The only tyrosine of the target, a DUF7673 domain-containing protein from Pseudomonas, lies in a loop beside a largely helical binding site. A nanobody of 112 residues was varied against this site. Every structure and every effect on binding described here came from computation, not experiment.

Target sequence: MKATLDPDTQHALELLLTTAQYDTEQGRVAASFLLSWWNDIDPPRFALTDVWVLNQELAQACAQLFSWLAVHHVPPDLLGFRVPFEALASAWRDRV

Starting nanobody: EVQLVESGGGLVQAGGSLRLSCVASGIIAPDALMAWYRQPPGNERDWVATIFGEMKAYADSVKGRFTVSRDNAKNTLYLQMNSLEPEDTATYYCWDFERQIWGQGTLVTVSS

This is the structural model for those sequences.
């Protein structure tokens, strides 16, 4: 049985995923944050001050997801997000 | 409501080429992330290629032989497959990141 997310955390994850699909500075930072959670490949470098690049809504999404991760030690695969995370890794592998 | 329809599959001799198309029935954001996957008979779906913006990425098994591209005016994603090998036999699916949807697939059979 896969773990489920509360609505606020689900929204934060979806916002970051939606942003990460685009080749923009916001997208790069969102992807870097998400892929740091996924240890299946060499992790991208995400520095805490990278959140300063994000607009307020995206920065708050990172904070929401990080708070969830601090309590729930669950990888994206067990939440059903393997395919989108694979796609992000393929797109961003050498750039984050 | 958006649907993806793959076409262009078929039977081809090893060493041959095919071009697959994936037509979206609705608006797909230009530059958005899209990908090709394939499912060999009796196996799980494997990643093949990804395109987003001007960036393209490929699985090691297809590098140099396959090329992904898109025509935003036609809402169409393409996969040009050259130097086909029997190991490329699979049902090929396109995938839209935004909506997390798959097409229904197009079968490619590569004979020796």
């Amino acid at each position: 049985m896969k773990a489920t997310l509360d609505p606020d955390t689900q929204h934060a994850l979806e916002l970051l995923l939606t942003t990460a699909q685009y080749d923009t500075e916001q997208g790069r930072v969102a992807a870097s944050f998400l892929l740091s959670w996924w240890n299946d490949i060499d992790p991208p470098r995400f520095a805490l001050t990278d959140v300063w690049v994000l607009n307020q809504e995206l920065a708050q999404a990172c904070a929401q997801l990080f708070s969830w991760l601090a309590v729930h030690h669950v990888p994206p695969d067990l939440l059903g997000f393997r395919v989108p995370f694979e796609a992000l890794a393929s797109a961003w592998r050498d750039r984050v | 409501e958006v649907q993806l329809v793959e076409s262009g599959g078929g039977l081809v001799q090893a060493g041959g080429s095919l071009r697959l198309s994936c037509v979206a029935s609705g608006i797909i954001a230009p530059d958005a992330l899209m990908a090709w996957y394939r499912q060999p008979p009796g196996n799980e779906r494997d990643w093949v290629a990804t395109i987003f913006g001007e960036m393209k990425a490929y699985a090691d098994s297809v590098k140099g032989r396959f090329t992904v591209s898109r025509d935003n005016a036609k809402n169409t994603l393409y996969l040009q497959m050259n130097s086909l090998e029997p190991e490329d036999t699979a049902t090929y699916y396109c995938w839209d990141f935004e909506r997390q949807i798959w097409g229904q697939g197009t079968l490619v059979t590569v004979s020796s």

Residues are numbered sequentially along each chain, not by an antibody scheme. Mutations always refer to the binder.

The first variant carried Met55Asn in CDR2, where methionine had rested against the target's Arg95. Binding was expected to increase relative to the starting design, and the mutation was kept. Asparagine formed a hydrogen bond to the target's Asp23, while the binder's Asp31 and Leu33 gained contacts with the target's Tyr22 and Ala91, respectively. Any of these additions may have contributed.

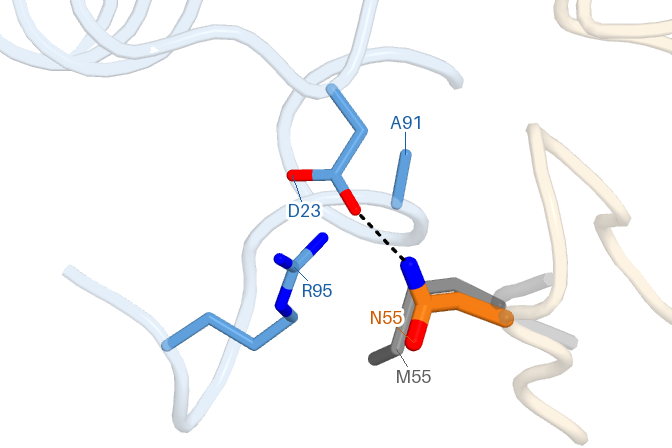
Met55Asn near the target's Asp23, Ala91 and Arg95, with the old side chain gray, the new one orange and target residues blue. The close-ups each come from a single predicted structure, whose polar contacts are dashed; a bond that most other predictions lack is treated as absent in the text.

Ala57Asn in CDR2 was then combined with Phe97Leu and Arg99His in CDR3. Alanine had grazed the target's Ser90, phenylalanine had covered Leu17, Gln21, Pro84, Ala87 and Leu88, and arginine had no stable partner. The prediction was an improvement on the best design so far, and all three were retained. Leu97 touched only the target's Gln21 and Pro84, but hydrogen bonds appeared from the binder's Leu33 backbone to Gln21 and from its Gln100 to Glu14. A smaller residue at 97 may have let the surfaces settle together, although no mutation was tested alone.

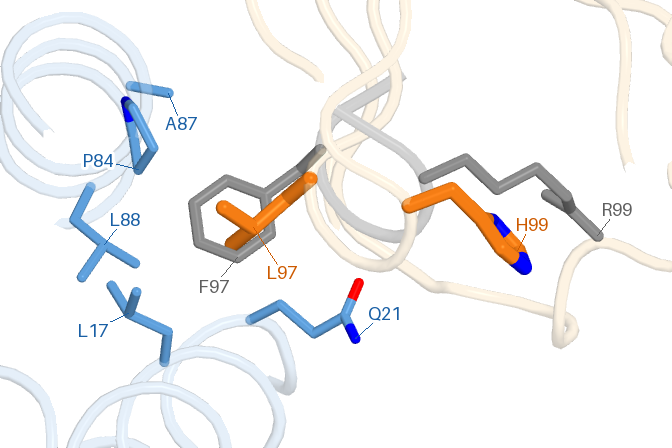
Phe97Leu and Arg99His, with the target's Leu17, Gln21, Pro84, Ala87 and Leu88.

Next came Ala32Ile and Leu33Ser in CDR1, with Trp95Met in CDR3. Ala32 had met the target's Tyr22, Leu33 had nestled among Gln21, Ala87, Leu88 and Ala91, and the tryptophan had lain over Val83, Pro84 and Ala87. For this binder, the combination severely hindered predicted binding and was discarded. No reliable bound arrangement emerged, plausibly because two substantial hydrophobic contacts were reduced at once.

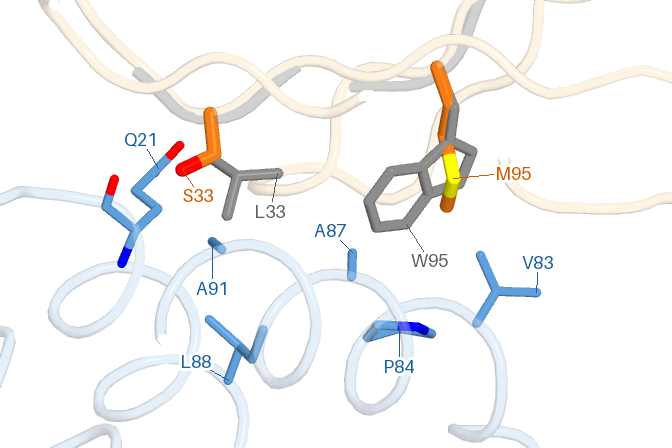
Leu33Ser and Trp95Met overlaid on the earlier pose, with the target's Gln21, Val83, Pro84, Ala87, Leu88 and Ala91.

Tyr58Phe removed a hydroxyl from a CDR2 residue whose backbone bonded to the target's Arg93. In modelled binding, the variant roughly tied with the best design so far, and tyrosine stayed. Phe58 had no persistent contact, but the binder's Asn57 gained a hydrogen bond to the backbone of the target's Ser90. The hydroxyl apparently mattered little.

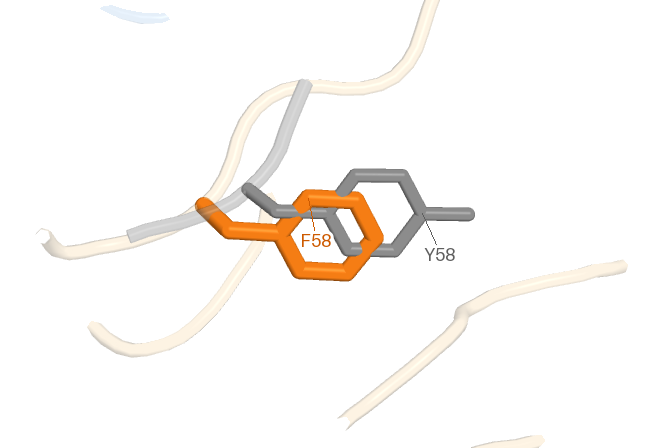
Tyr58Phe, with no target residue near enough to be drawn.

Phe52Leu altered the CDR2 residue lying against the target's Tyr22, Asp23, Ala91 and Trp92. The calculation indicated enhanced binding, and leucine was adopted. It exchanged the Asp23 contact for one with Gln21. The binder's Leu33 now bonded to the target's Gln21 backbone to backbone, and its Asn57 to the backbone of Ser90. An aliphatic chain probably fitted this spot more easily than a rigid ring.

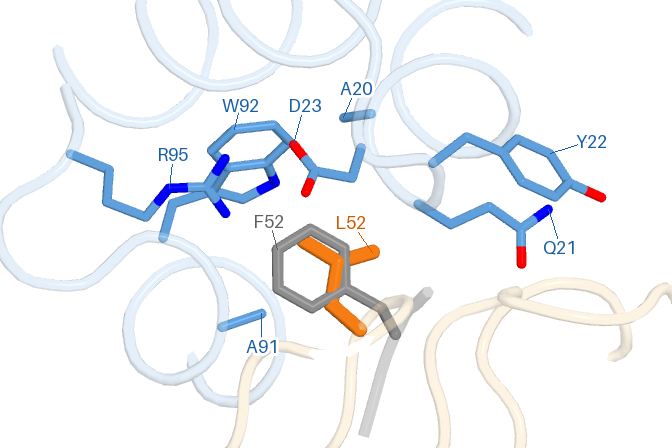
Phe52Leu among the target's Gln21, Tyr22, Asp23, Ala91 and Trp92.

Another variant joined Asn55Leu, Leu97Asp and Glu98Arg. Asn55 had engaged the target's Asp23 and Arg95, Leu97 had touched Gln21 and Pro84, and Glu98 had brushed Gln21 and Tyr22. Binding was expected to fall sharply, so none was kept. The model found no dependable pose. Burying a carboxylate at 97 beside a nonpolar patch would be costly, but the three effects could not be separated.

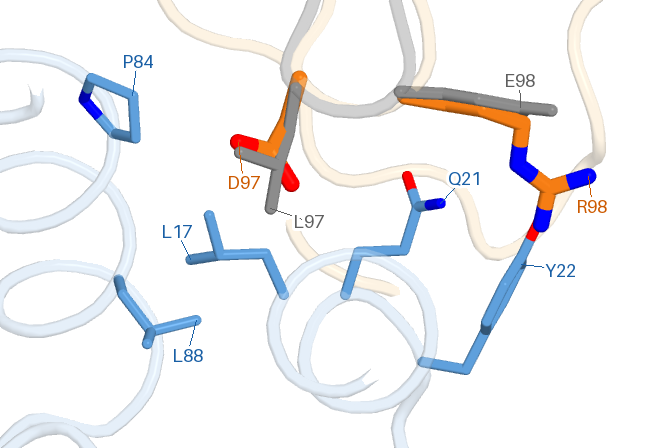
Leu97Asp and Glu98Arg overlaid on the earlier pose, with the target's Leu17, Gln21, Tyr22, Pro84 and Leu88.

Trp95Asp, Glu98Tyr and Gln100Ser were all in CDR3. The tryptophan had covered the target's Val83, Pro84 and Ala87, the glutamate had skimmed Gln21 and Tyr22, and the glutamine had leaned on Pro84. The computed result was a large regression, and the variant was dropped. Tyr98 reached the target's Glu14, Leu17 and Thr18, but positions 95 and 100 lost contact, and the binder's Thr50 no longer bonded to the target's Ser90. The new aromatic packing seemingly could not replace the old.

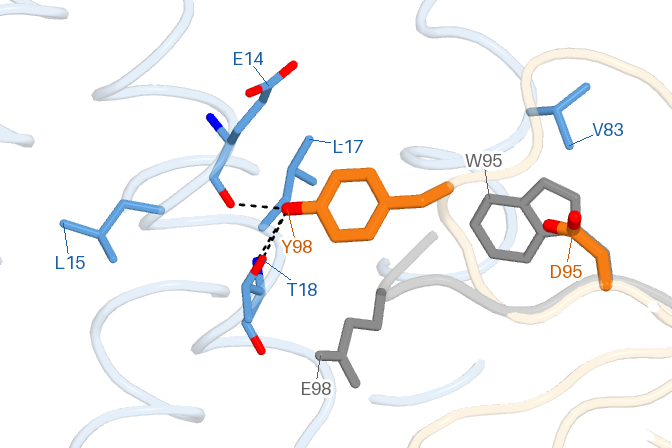
Glu98Tyr and Trp95Asp, with the old binder overlaid on the new pose and the target's Glu14, Leu17, Thr18 and Val83.

Asp31Gly, Leu52Met and Lys56Thr followed. Asp31 had only skirted the target's Gln21 and Tyr22, Leu52 had packed against both as well as Ala91 and Trp92, and Lys56 had no lasting contact. Together they helped predicted binding and were carried forward. Met52 kept leucine's partners and added the target's Asp23, while the binder's Glu98 formed a hydrogen bond to the target's Gln21. Methionine's reach may have been useful, though the credit belonged to the set.

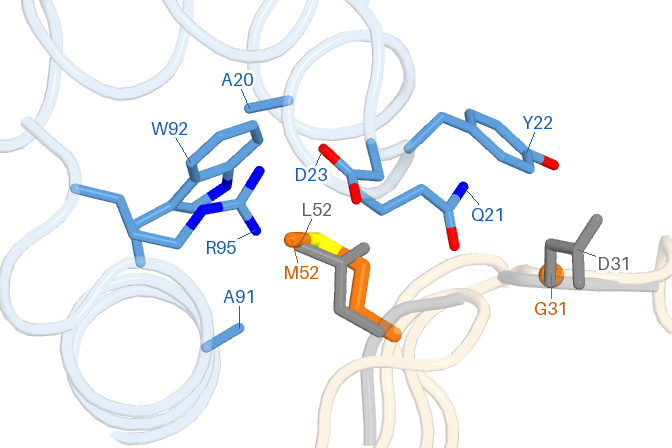
Leu52Met and Asp31Gly, with the target's Gln21, Tyr22, Asp23, Ala91 and Trp92.

Glu98Arg was now tried alone, replacing the glutamate bonded to the target's Gln21. The predicted advantage lay with the best design so far, which kept glutamate. Arginine rested on the target's Thr18 without that hydrogen bond, and the bond from the binder's Gln100 to the target's Glu14 also vanished. The position appeared to suit a shorter side chain able to accept hydrogen bonds.

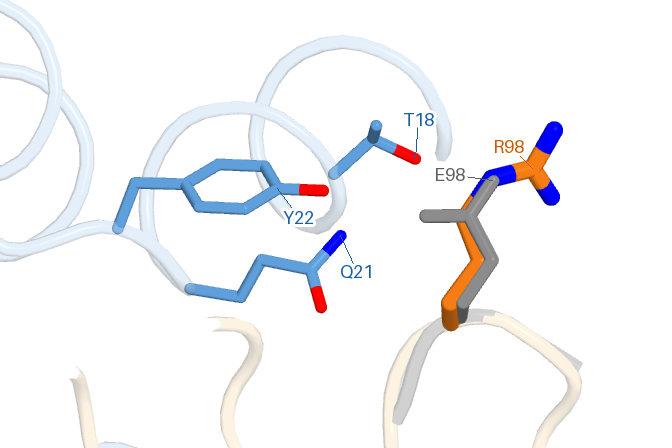
Glu98Arg beside the target's Thr18, Gln21 and Tyr22.

Leu33Met changed the CDR1 residue seated among the target's Gln21, Ala87, Leu88 and Ala91. It was predicted to reduce binding greatly and was rejected. Methionine kept all the same partners, although hydrogen bonds from the binder's Tyr37 and Gln100 to the target's Glu86 and Glu14, respectively, were lost. The local contacts did not explain so large an effect; leucine's branched shape may have positioned the binder more precisely.

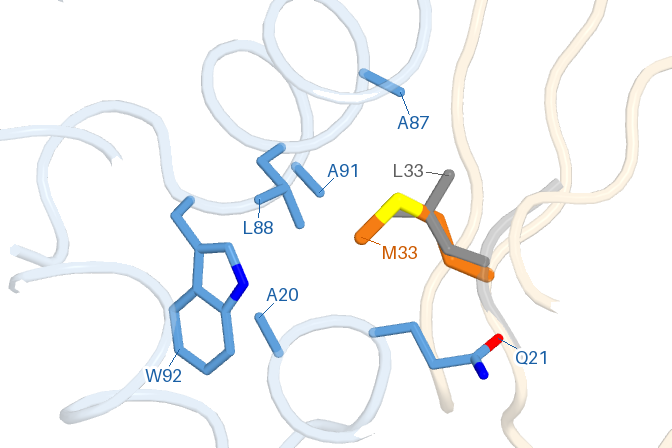
Leu33Met among the target's Gln21, Ala87, Leu88, Ala91 and Trp92.

Thr50Ala, Asn57His and Trp95Gln were introduced together. Thr50 had bonded to the target's Ser90 and touched Ala91, Asn57 had bonded to the Ser90 backbone, and the tryptophan had spanned Val83, Pro84 and Ala87. Expected binding decreased steeply, and the variant was set aside. No trustworthy complex was obtained, perhaps because both the polar anchoring at the target's Ser90 and the aromatic cover nearby were disturbed.

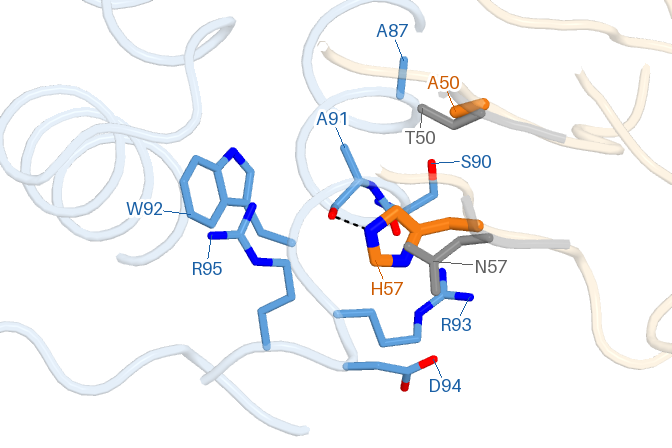
Asn57His and Thr50Ala, with the target's Ala87, Ser90, Ala91 and Arg93.

Ala29Met and Pro30Tyr in CDR1 accompanied Leu97Tyr. Alanine had packed against the target's Tyr22, proline had just reached it, and leucine had met Gln21 and Pro84. The model showed a marked regression, and the mutations were not retained. Tyr97 added contacts with the target's Leu17 and Leu88, including a hydrogen bond to the Leu17 backbone. However, position 29 disengaged, the binder's Leu33 lost its bond to the target's Gln21, and its Tyr37 parted from Val83 and Glu86.

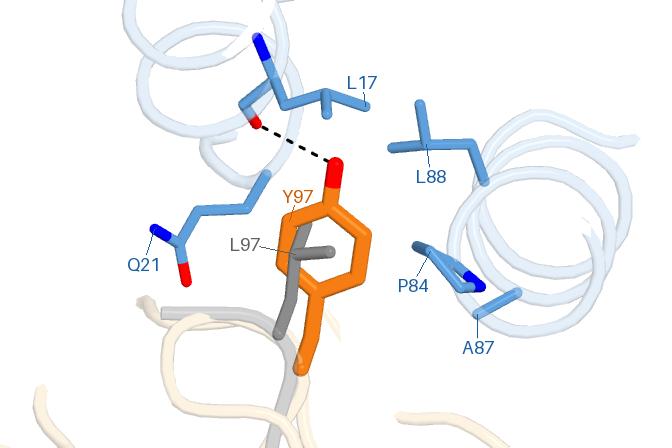
Leu97Tyr with the target's Leu17, Gln21, Pro84, Ala87 and Leu88.

Leu97Tyr was also paired with Ala29Gly, Pro30Ser and Gly31Arg, at CDR1 positions that had lain against or near the target's Tyr22. This set strongly hindered computed binding and was abandoned. Tyr97 again made broad contact, while the binder's Leu33 again lost its bond to the target's Gln21 and its Tyr37 left Val83. The repetition suggested that a bulky ring at 97 wedged neighboring contacts apart, although both variants also altered CDR1.

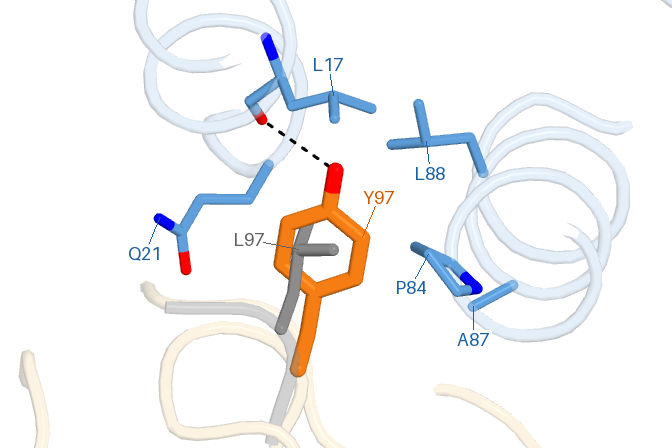
Leu97Tyr in this variant, beside the target's Leu17, Gln21, Pro84, Ala87 and Leu88.

Met52Phe, Asn57Gly and Glu98Arg made up another variant. Methionine had contacted the target's Gln21, Tyr22, Asp23, Ala91 and Trp92, while asparagine and glutamate had bonded to Ser90 and Gln21, respectively. The best design so far held a wide predicted advantage and stood unchanged. The variant had no convincing pose. Phe52 and Arg98 had each been disfavored in single comparisons, and glycine removed another bonding side chain, so the penalties may have accumulated.

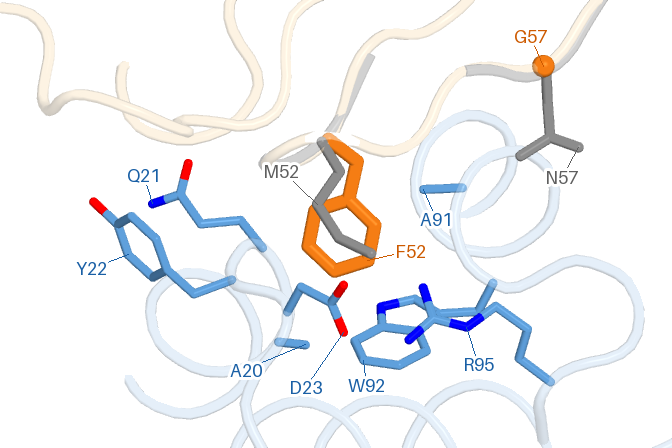
Met52Phe and Asn57Gly overlaid on the earlier pose, with the target's Gln21, Tyr22, Asp23, Ala91 and Trp92.

Pro30Leu, Ala32Pro, Asn55Ile and Leu97Thr spanned all three CDRs. Pro30 and Ala32 had bordered the target's Tyr22, Asn55 had bonded to Asp23, and Leu97 had touched Gln21 and Pro84. The prediction was enhanced binding, and all four were adopted. Pro32 packed against the target's Gln21 and Tyr22, Ile55 against Asp23 and Arg95, and Thr97 kept leucine's partners; Leu30 made no stable contact. The binder's Glu98 gained hydrogen bonds to the target's Thr18 and, through its backbone, Gln21. These may have outweighed some lost packing on Tyr22 and Ser90. The hydrogen bond at 55 was evidently dispensable in this setting.

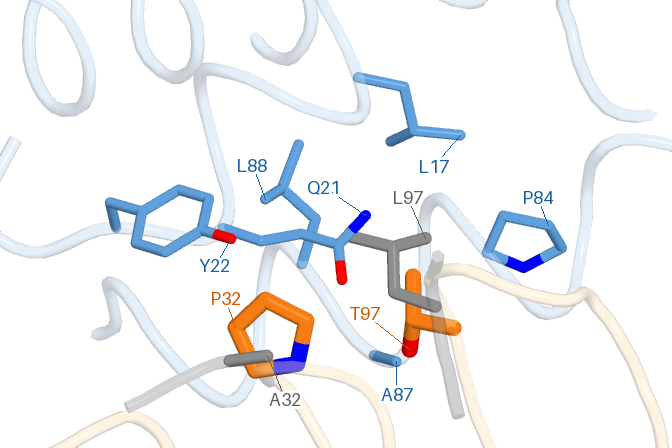
Leu97Thr and Ala32Pro, with the target's Leu17, Gln21, Tyr22, Pro84, Ala87 and Leu88.

Leu33Gly was combined with Tyr58Ile and Glu98Gln. Leucine had sat among the target's Gln21, Ala87, Leu88 and Ala91, the tyrosine backbone had bonded to Arg93, and glutamate to Thr18 and Gln21. Binding was expected to decrease drastically, and the variant was discarded. No credible pose remained. A cavity left by the leucine was a likely cause, though the other mutations may have contributed.

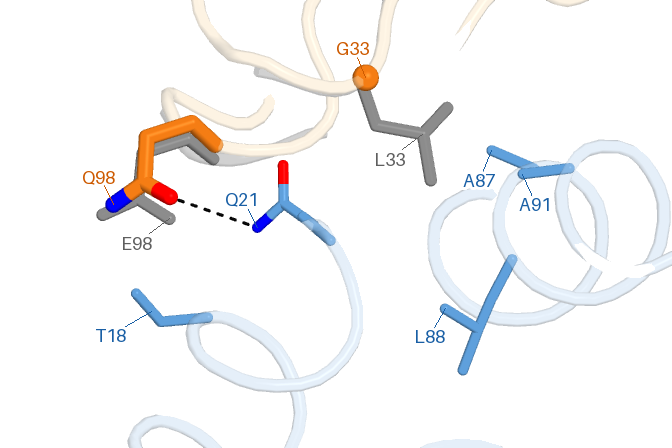
Leu33Gly and Glu98Gln overlaid on the earlier pose, with the target's Thr18, Gln21, Ala87, Leu88 and Ala91.

The best design overall was therefore the one that acquired Pro30Leu, Ala32Pro, Asn55Ile and Leu97Thr. Its predicted binding was far better than that of the start, and its interface was modelled with confidence.

Final nanobody: EVQLVESGGGLVQAGGSLRLSCVASGIIALGPLMAWYRQPPGNERDWVATIMGEITNYADSVKGRFTVSRDNAKNTLYLQMNSLEPEDTATYYCWDTEHQIWGQGTLVTVSS

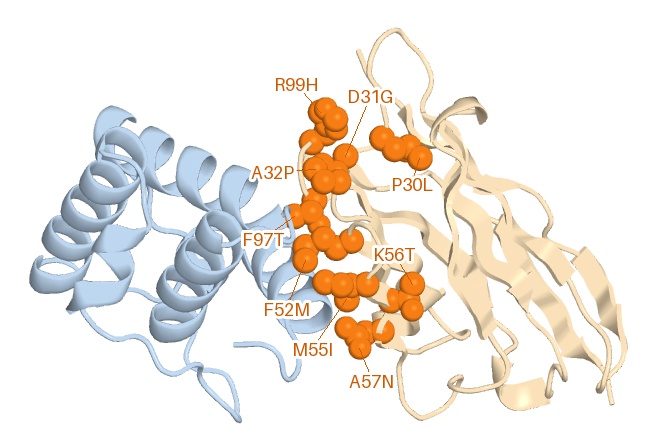
The whole final complex, with the target pale blue, the binder pale orange and side chains that differ from the start as orange spheres.

For this target, the predictions favored a closely fitted hydrophobic center: binder Leu33 against the target's Gln21, Ala87, Leu88 and Ala91, an aliphatic residue at 52 beside Trp92, and binder Trp95 over Val83 and Pro84. Around it they favored hydrogen bonds, from the binder's Glu98 to the target's Thr18 and Gln21, from Gln100 to Glu14, and from Thr50 and Asn57 to Ser90. Position 97 did best with a modest, uncharged side chain, while 55 accepted either asparagine or isoleucine.

The predictions disfavored even a conservative replacement of binder Leu33, as well as phenylalanine at 52 and arginine at 98. Loss of the binder's Trp95 and tyrosine or aspartate at 97 also looked best avoided, though these were seen only in combinations. Extra contacts at one position were a poor bargain when the surrounding interface loosened.